# Nanobody design against a PqqD family protein

The target was a PqqD family protein from Alteromonadaceae.

Target sequence: MPNKPNAVKLAESALVQKVSEEMVILDVNNGQYYTLNEVAADMVELVRLGSSTDEIVNAICSQYDAKESEVEADLHALLATLLDKQLVYSVD

Starting nanobody, numbered sequentially along the chain: QVQLQESGGGLVQAGGSLRLSCAASGNSVSDNIMGWYRQAPGKEREFVASILSSGSTFYADSVKGRFTISRDNAKNTVYLQMNSLKPEDTAVYYCAVIQKKDIFGDDEDDYWGQGTQVTVSS

Computed backbone of the complex, before any changes:
Amino acid sequence: MPNKPNAVKLAESALVQKVSEEMVILDVNNGQYYTLNEVAADMVELVRLGSSTDEIVNAICSQYDAKESEVEADLHALLATLLDKQLVYSVD
Amino acid sequence: QVQLQESGGGLVQAGGSLRLSCAASGNSVSDNIMGWYRQAPGKEREFVASILSSGSTFYADSVKGRFTISRDNAKNTVYLQMNSLKPEDTAVYYCAVIQKKDIFGDDEDDYWGQGTQVTVSS
């Protein structure tokens, strides 16, 4: 999709910490903390490791036995939200 | 339900130091993320520092190296040691329990204290 990033990186202001089975993201610019459910946390971990959107979709489909179209939609919603909050940025 | 009371603000000359305290009552905050924020007149509220339940700390770039956040769980209290104060540090300082918000959730306000004025004269 022309308006969707192929790859993103965590912003320097986005500090992440895994707590039990959840991920917490601190935005040091505004001091807000966000929680991610287990699936979203796995997606963000793959972003942190440098995975492409296609690689993330494949890994999540395998791990959760989920339909590719549902995972793709969930990933795009997550990335759109993270971009809007400036917690990630596009590198393409 | 947690109630927060800041103290330790005041007037200080540039280069001086102040220590802010935030006493929590009602419930223990030892499992919470605690933070300090500040707002100068006519400006946006900005993040100053936070401390996680693990003891990990984070600072805004503008105060890094000058300010230190700490907590005393036995006293249910969070501190902000402010050294090498500058006139641009003048603001009302707020203590907060930082709510962990679901990434897709509604914007709900963090739980705030009343604030304490810090004024740094040149």

All structures and outcomes here came from computational prediction, not from measurement.

## Round 1

The variant with valine in place of the binder's Ile33 and asparagine in place of Lys100 was predicted to bind less strongly than its parent, the starting design. Neither could be placed reliably on the target, so contacts offered no explanation.

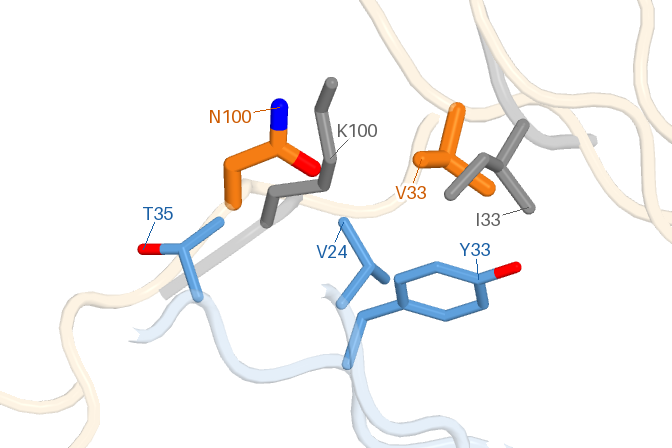
Asparagine in place of Lys100 and valine in place of Ile33, with old side chains gray, new ones orange, and target Val24, Tyr33 and Thr35 blue. The close-ups each come from a single predicted structure, whose polar contacts are dashed; a bond that most other predictions lack is treated as absent in the text.

## Round 2

With serine in place of Phe58, histidine in place of Asp102 and proline in place of Asp110, the binder was expected to bind less tightly. These edits, spread over CDR2 and CDR3, left its position on the target unresolved and were dropped.

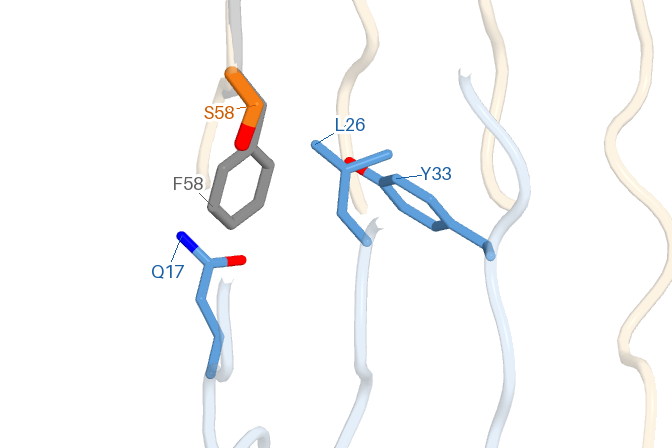
Serine in place of Phe58 near target Gln17, Leu26 and Tyr33, with the parent laid onto the variant's pose.

## Round 3

For predicted binding, arginine in place of Ser50 together with glutamate in place of Asp110 was detrimental. Both side chains grew longer, but no dependable binding mode emerged to show why that might matter.

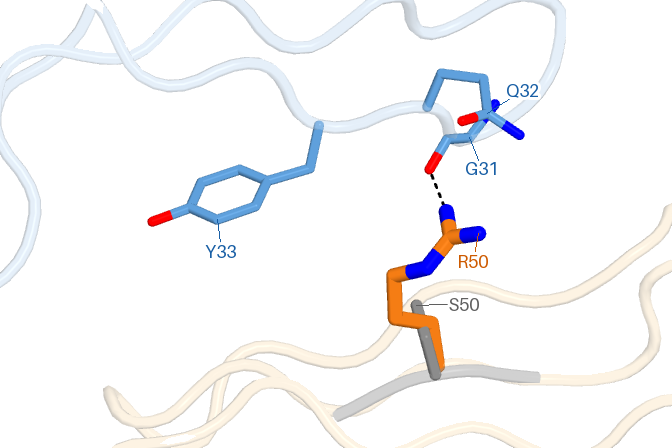
Arginine in place of Ser50 near target Gly31, Gln32 and Tyr33, with the parent laid onto the variant's pose.

## Round 4

When the binder received valine in place of Ile33, leucine in place of Ile103 and isoleucine in place of Asp110, computed affinity fell. Its placement stayed uncertain, and the loss could not be traced to any one edit.

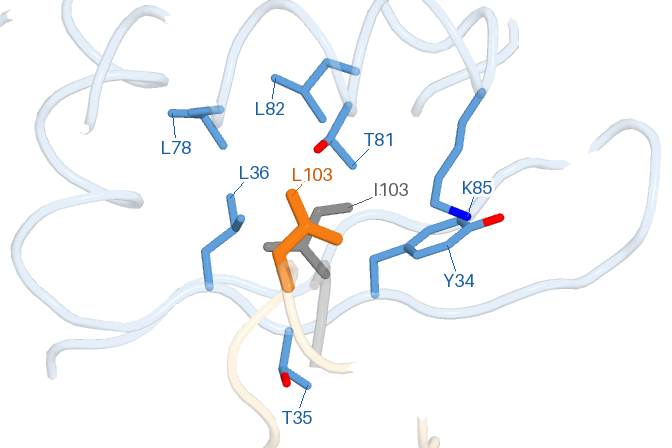
Leucine in place of Ile103, with target Tyr34, Leu36, Leu82 and Lys85.

## Round 5

The variant with serine in place of both Lys100 and Lys101 and tyrosine in place of Ile103 was predicted to bind less strongly. It removed positive charge from CDR3 and added a ring without producing a clear interface. The starting design remained the parent.

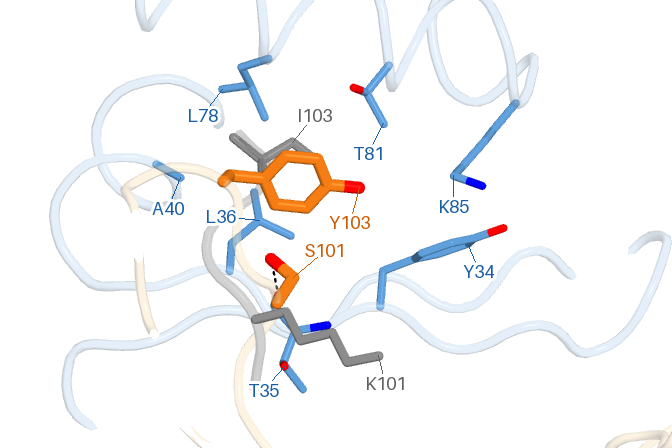
Tyrosine in place of Ile103 and serine in place of Lys101 near target Tyr34, Thr35 and Leu36, with the parent laid onto the variant's pose.

## Round 6

With valine in place of Lys101, the binder was expected to bind more tightly. A defined pose appeared where the parent had none, with the backbone of Val101 in CDR3 hydrogen-bonded to the backbone of target Tyr33 and Thr35. Beta-branched valine favors an extended chain, which plausibly helped the loop pair with this target strand. This variant became the parent.

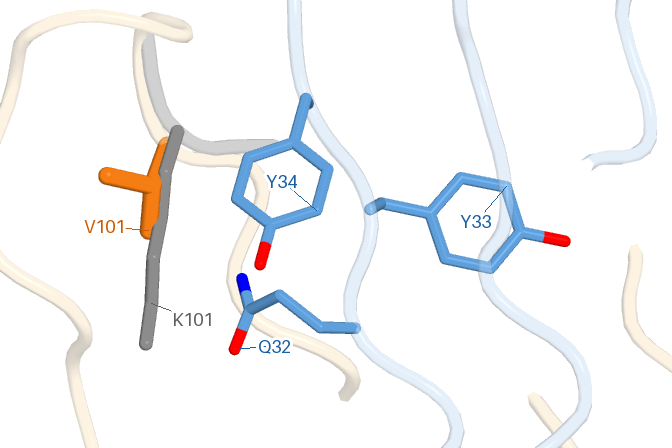
Valine in place of Lys101, with target Gln32, Tyr33 and Tyr34.

## Round 7

For modelled binding, tyrosine in place of Phe58 with glycine in place of Asp102 was strongly detrimental. In the parent, Phe58 in CDR2 lay against target Gln17, Leu26 and Tyr33, while Asp102 only grazed target Tyr34 and Thr35. The variant had no reliable placement. The added hydroxyl may have fitted poorly, or glycine may have loosened CDR3.

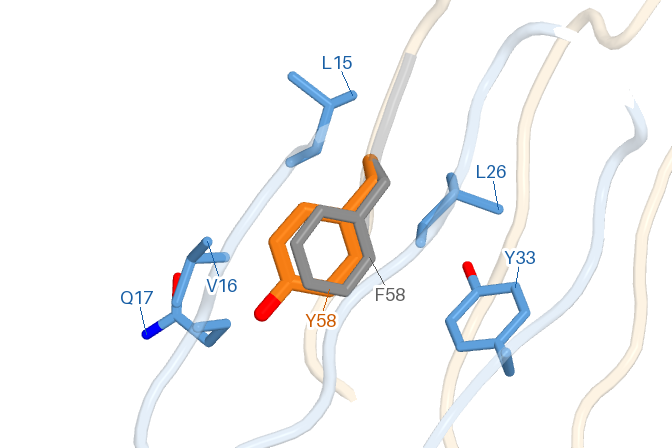
Tyrosine in place of Phe58 near target Gln17, Leu26 and Tyr33, with the variant laid onto the parent's pose.

## Round 8

When asparagine went in place of Ser50, methionine in place of Lys100 and glutamate in place of Asp110, predicted affinity fell sharply. Ser50 had hydrogen-bonded to target Tyr33, Lys100 had formed a salt bridge with target Glu22, and Asp110 had brushed target Gly31. The pose became uncertain, perhaps through crowding at binder position 50 or loss of the charge pair.

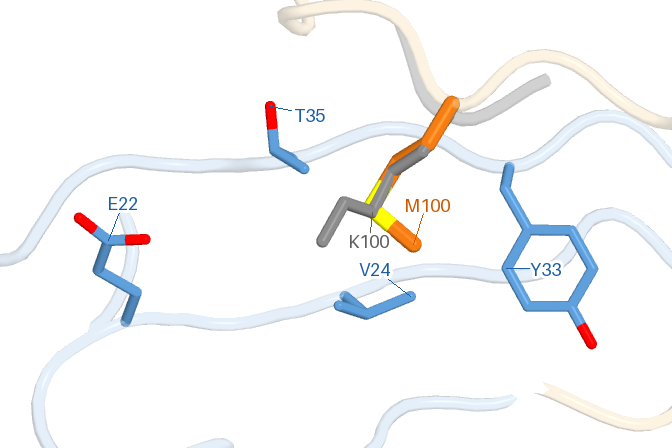
Methionine in place of Lys100, with target Glu22, Val24, Tyr33 and Thr35.

## Round 9

The variant with glycine in place of Ser50, asparagine in place of Asp102 and valine in place of Ile103 was predicted to bind far less strongly. Ile103 had nestled between target strand residues Tyr34 and Leu36 and helix residues Leu82 and Lys85. Valine shortened that side chain, and glycine removed the serine hydroxyl beside target Tyr33. Either could explain why no clear pose survived.

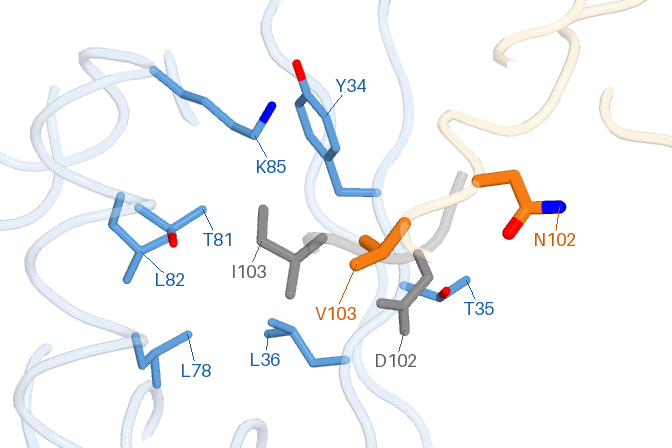
Valine in place of Ile103 and asparagine in place of Asp102 near target Tyr34, Leu36 and Leu82, with the variant laid onto the parent's pose.

## Round 10

With arginine in place of Ser50, tryptophan in place of Leu52 and asparagine in place of Asp102, the binder was expected to bind much less tightly. Ser50 and Leu52 had both rested against target Tyr33. Much bulkier CDR2 residues probably crowded that ring, though the variant's contacts could not be established.

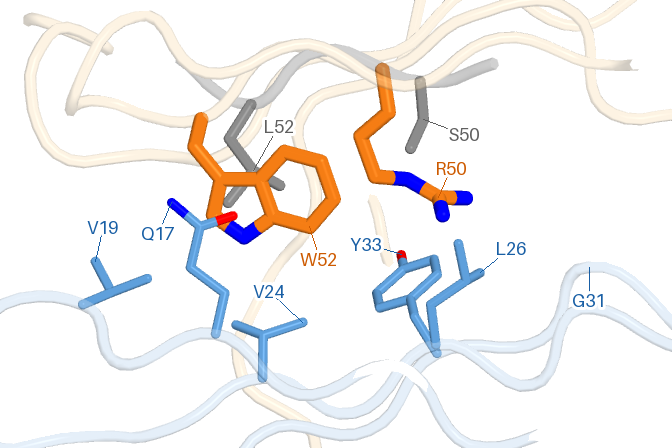
Tryptophan in place of Leu52 and arginine in place of Ser50, with target Val19, Val24, Leu26 and Tyr33.

## Round 11

For predicted binding, combining glycine in place of Leu52, threonine in place of Ser56 and alanine in place of Ile103 was highly detrimental. Ser56 had only skimmed target Gln17 and Val19, whereas the other edits cut away hydrophobic side chains facing target Tyr33 and the groove between strand and helix. That missing packing was the likelier reason the pose lost definition.

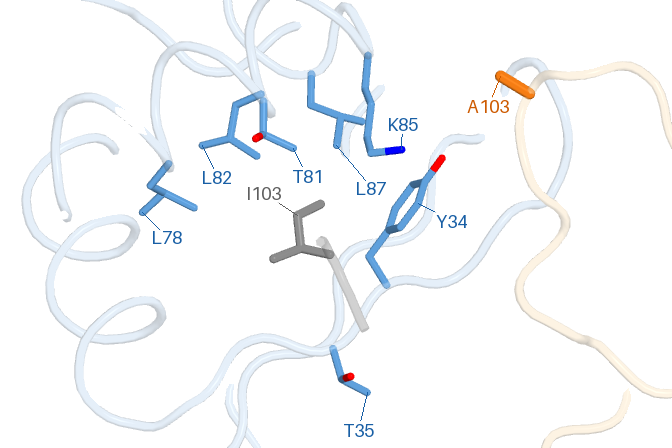
Alanine in place of Ile103 near target Tyr34, Leu82 and Lys85, with the variant laid onto the parent's pose.

## Round 12

When proline went in place of Gln99 and tyrosine in place of Phe104, computed affinity fell. Gln99 had made slight contact with target Gln32 and Tyr33, and Phe104 had leaned on the target helix at Ala77, Leu78 and Thr81. The variant could not be placed with confidence. Proline restricts the backbone and may have distorted the nearby strand pairing, but its effect was not isolated.

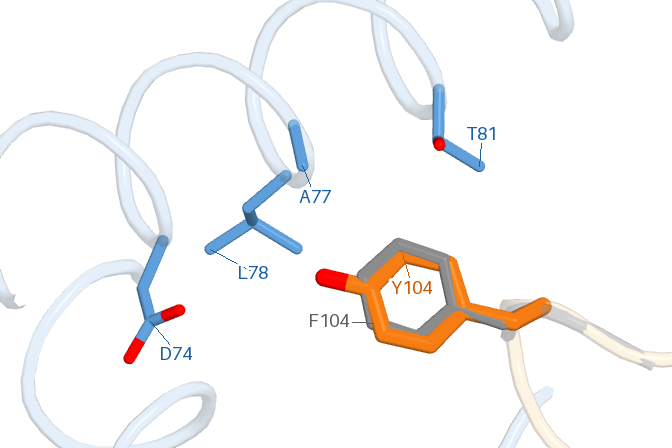
Tyrosine in place of Phe104, with target Asp74, Ala77, Leu78 and Thr81.

## Round 13

The variant with asparagine in place of Ile98, tyrosine in place of Phe104 and serine in place of Asp110 was predicted to bind far more strongly. It became the parent.

Asn98 kept the isoleucine's contact with target Tyr33 and added a hydrogen bond to the backbone of target Gly31. Tyr104 no longer packed against target Ala77 but stayed on Leu78 and Thr81, and hydrogen-bonded to the Leu78 backbone. Ser110, like the aspartate, hardly met target Gly31, while binder Leu52 lost its packing with target Tyr33.

Adding hydrogen bonds while keeping most packing plausibly drove the gain, although no single edit could be credited. Tyr104 had also appeared in round 12, which cast more suspicion on the proline there.

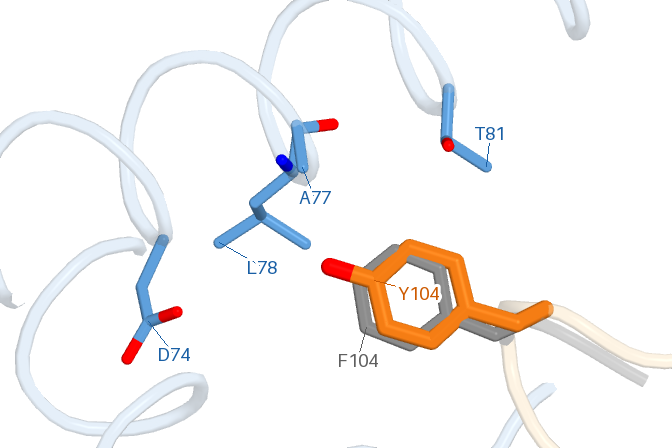
Tyrosine in place of Phe104, beside target Asp74, Ala77, Leu78 and Thr81.

## Round 14

With tryptophan in place of Ser54, leucine in place of Phe58 and glutamate in place of Ile103, the binder was expected to bind much less tightly. Ser54 had scarcely reached target Val19, but Phe58 had covered target Leu15, Gln17, Val24, Leu26 and Tyr33, and Ile103 had filled the leucine-lined groove. No dependable pose remained. Removing the ring and putting a charge in that groove were both plausible causes.

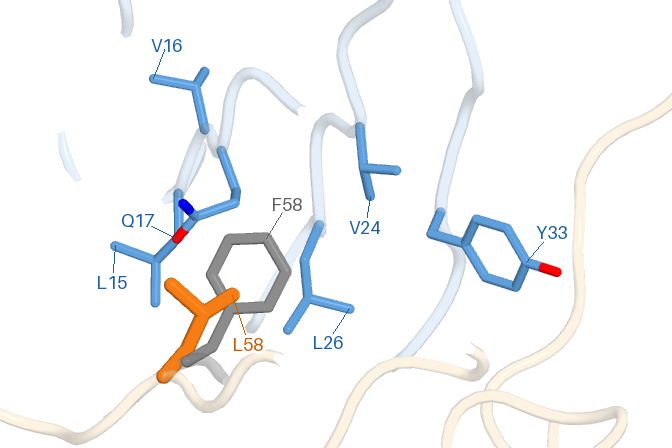
Leucine in place of Phe58, with target Leu15, Gln17, Val24, Leu26 and Tyr33.

## Round 15

For modelled binding, threonine in place of Phe58, lysine in place of Val101 and glutamate in place of Asp107 were together strongly detrimental. Thr58 traded the ring's broad packing for a hydrogen bond to target Gln17. Lys101 preserved the strand pairing. Glu107 kept a hydrogen bond to target Tyr34 but lost the contact with target Gln32 and the salt bridge to target Lys85. Binder Tyr104 also lost its bond to target Leu78. The missing aromatic packing probably contributed, though the edits were not separated.

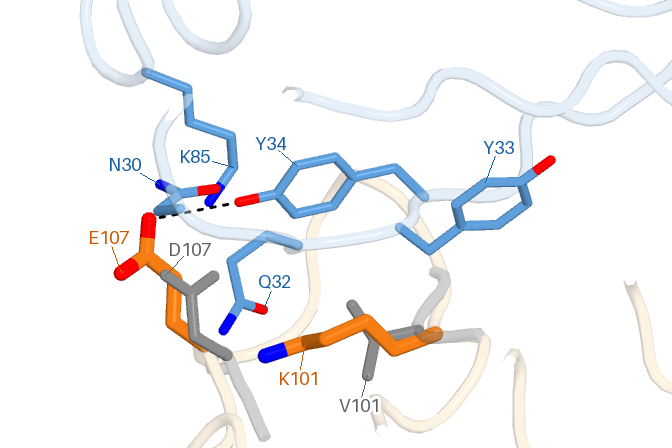
Lysine in place of Val101 and glutamate in place of Asp107, with target Gln32, Tyr33, Tyr34 and Lys85.

## Round 16

When lysine went in place of Ser56 and alanine in place of Ser110, predicted affinity rose. Where Ser56 had made only glancing contact, the longer Lys56 lay along target Gln17 and hydrogen-bonded to the backbone of target Lys18. Ala110 had no persistent contact, and binder Asp107 lost its salt bridge with target Lys85. The lysine's reach was the likelier source of the gain, but it was not tested alone. Both edits were carried forward.

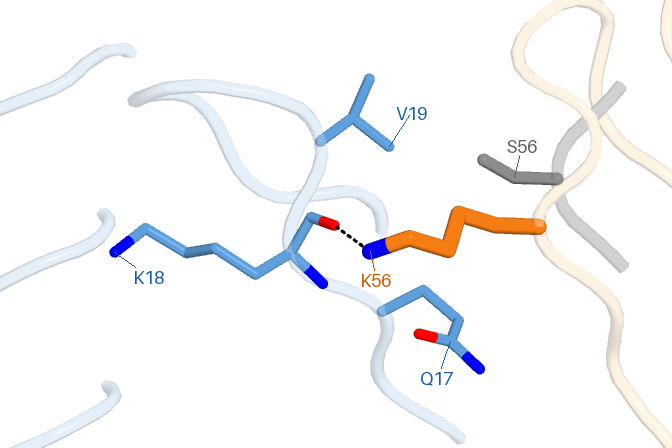
Lysine in place of Ser56, with target Gln17, Lys18 and Val19.

## Round 17

The variant with leucine in place of Ile103 was predicted to bind far less strongly. Ile103 had fitted against target Tyr34, Leu36, Leu82 and Lys85 while its backbone paired with target Thr35. With leucine, the binder had no clear placement. Since these residues are isomers, the result suggested that shape, or isoleucine's preference for an extended backbone, mattered beyond hydrophobicity.

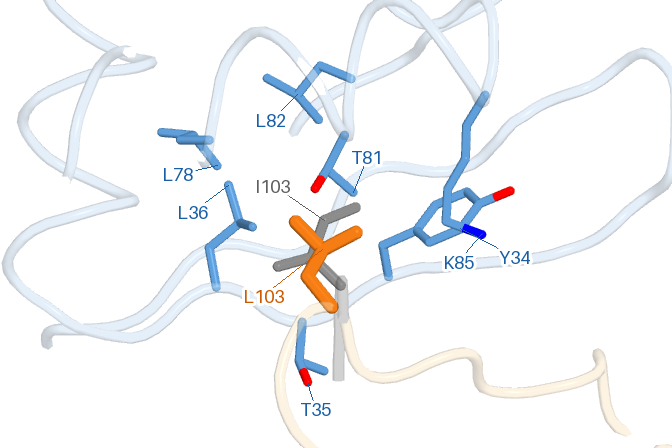
Leucine in place of Ile103, with target Tyr34, Thr35, Leu36, Leu82 and Lys85.

## Round 18

With arginine in place of Val101, the binder was expected to bind much less tightly. Arg101 retained the backbone pairing with target Tyr33 and Thr35 and the packing against target Tyr34. It gained a hydrogen bond to target Gln32 and lost an additional one to target Thr35. These modest changes did not explain so large a drop. A long, charged side chain may have supported the paired strand less well.

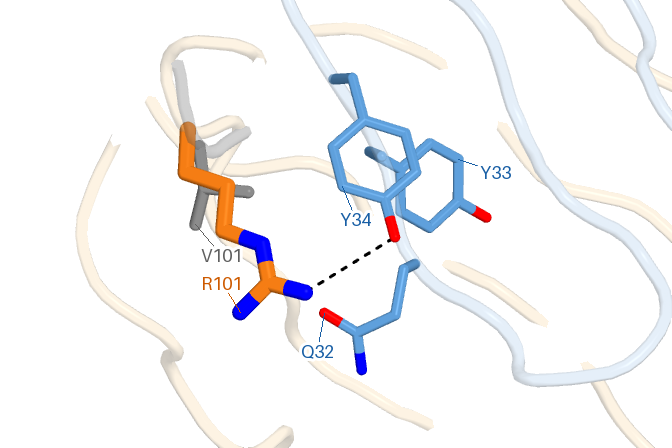
Arginine in place of Val101, with target Gln32, Tyr33 and Tyr34.

## What the predictions favored

The best design came from round 16 and was predicted to bind far more strongly than the start. It carried Lys56, Asn98, Val101, Tyr104 and Ala110.

Final sequence: QVQLQESGGGLVQAGGSLRLSCAASGNSVSDNIMGWYRQAPGKEREFVASILSSGKTFYADSVKGRFTISRDNAKNTVYLQMNSLKPEDTAVYYCAVNQKVDIYGDDEDAYWGQGTQVTVSS

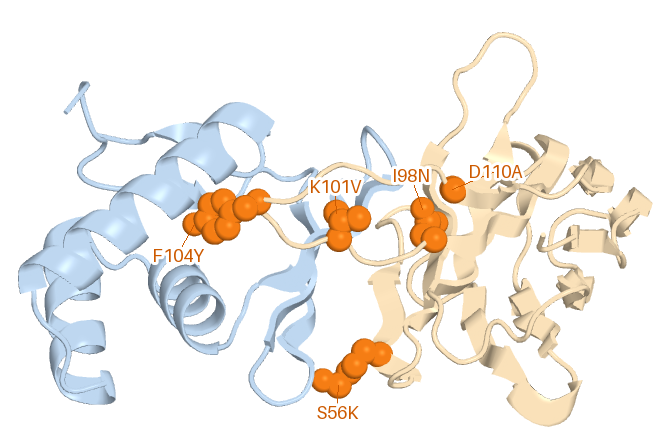
The whole final complex, with the target pale blue, the binder pale orange and side chains that differ from the start as orange spheres.

The predictions favored a CDR3 that paired with the target strand from Tyr33 to Thr35, using beta-branched hydrophobic residues. Single edits gave the firmest evidence: valine outperformed lysine and arginine at binder position 101, and isoleucine outperformed leucine at 103, where it entered the groove between strand and helix.

They also favored close packing around target Val24, Leu26 and Tyr33, supplied by binder Phe58 with Ile33, Phe47, Leu52, Lys100 and the small, hydrogen-bonding Ser50. Around this core, the preferred designs had polar side chains that could both pack and reach the target backbone: Lys56, Asn98 and Tyr104, each introduced alongside other edits. Binder position 110 made little contact and accepted small, neutral residues.

The predictions argued against long, positively charged residues at binder position 101 and against every tested replacement of Ile103. Less directly, since these came only in combinations, they disfavored replacing Phe58, Ser50, Leu52, Lys100 or Asp102, or placing proline just before the paired strand.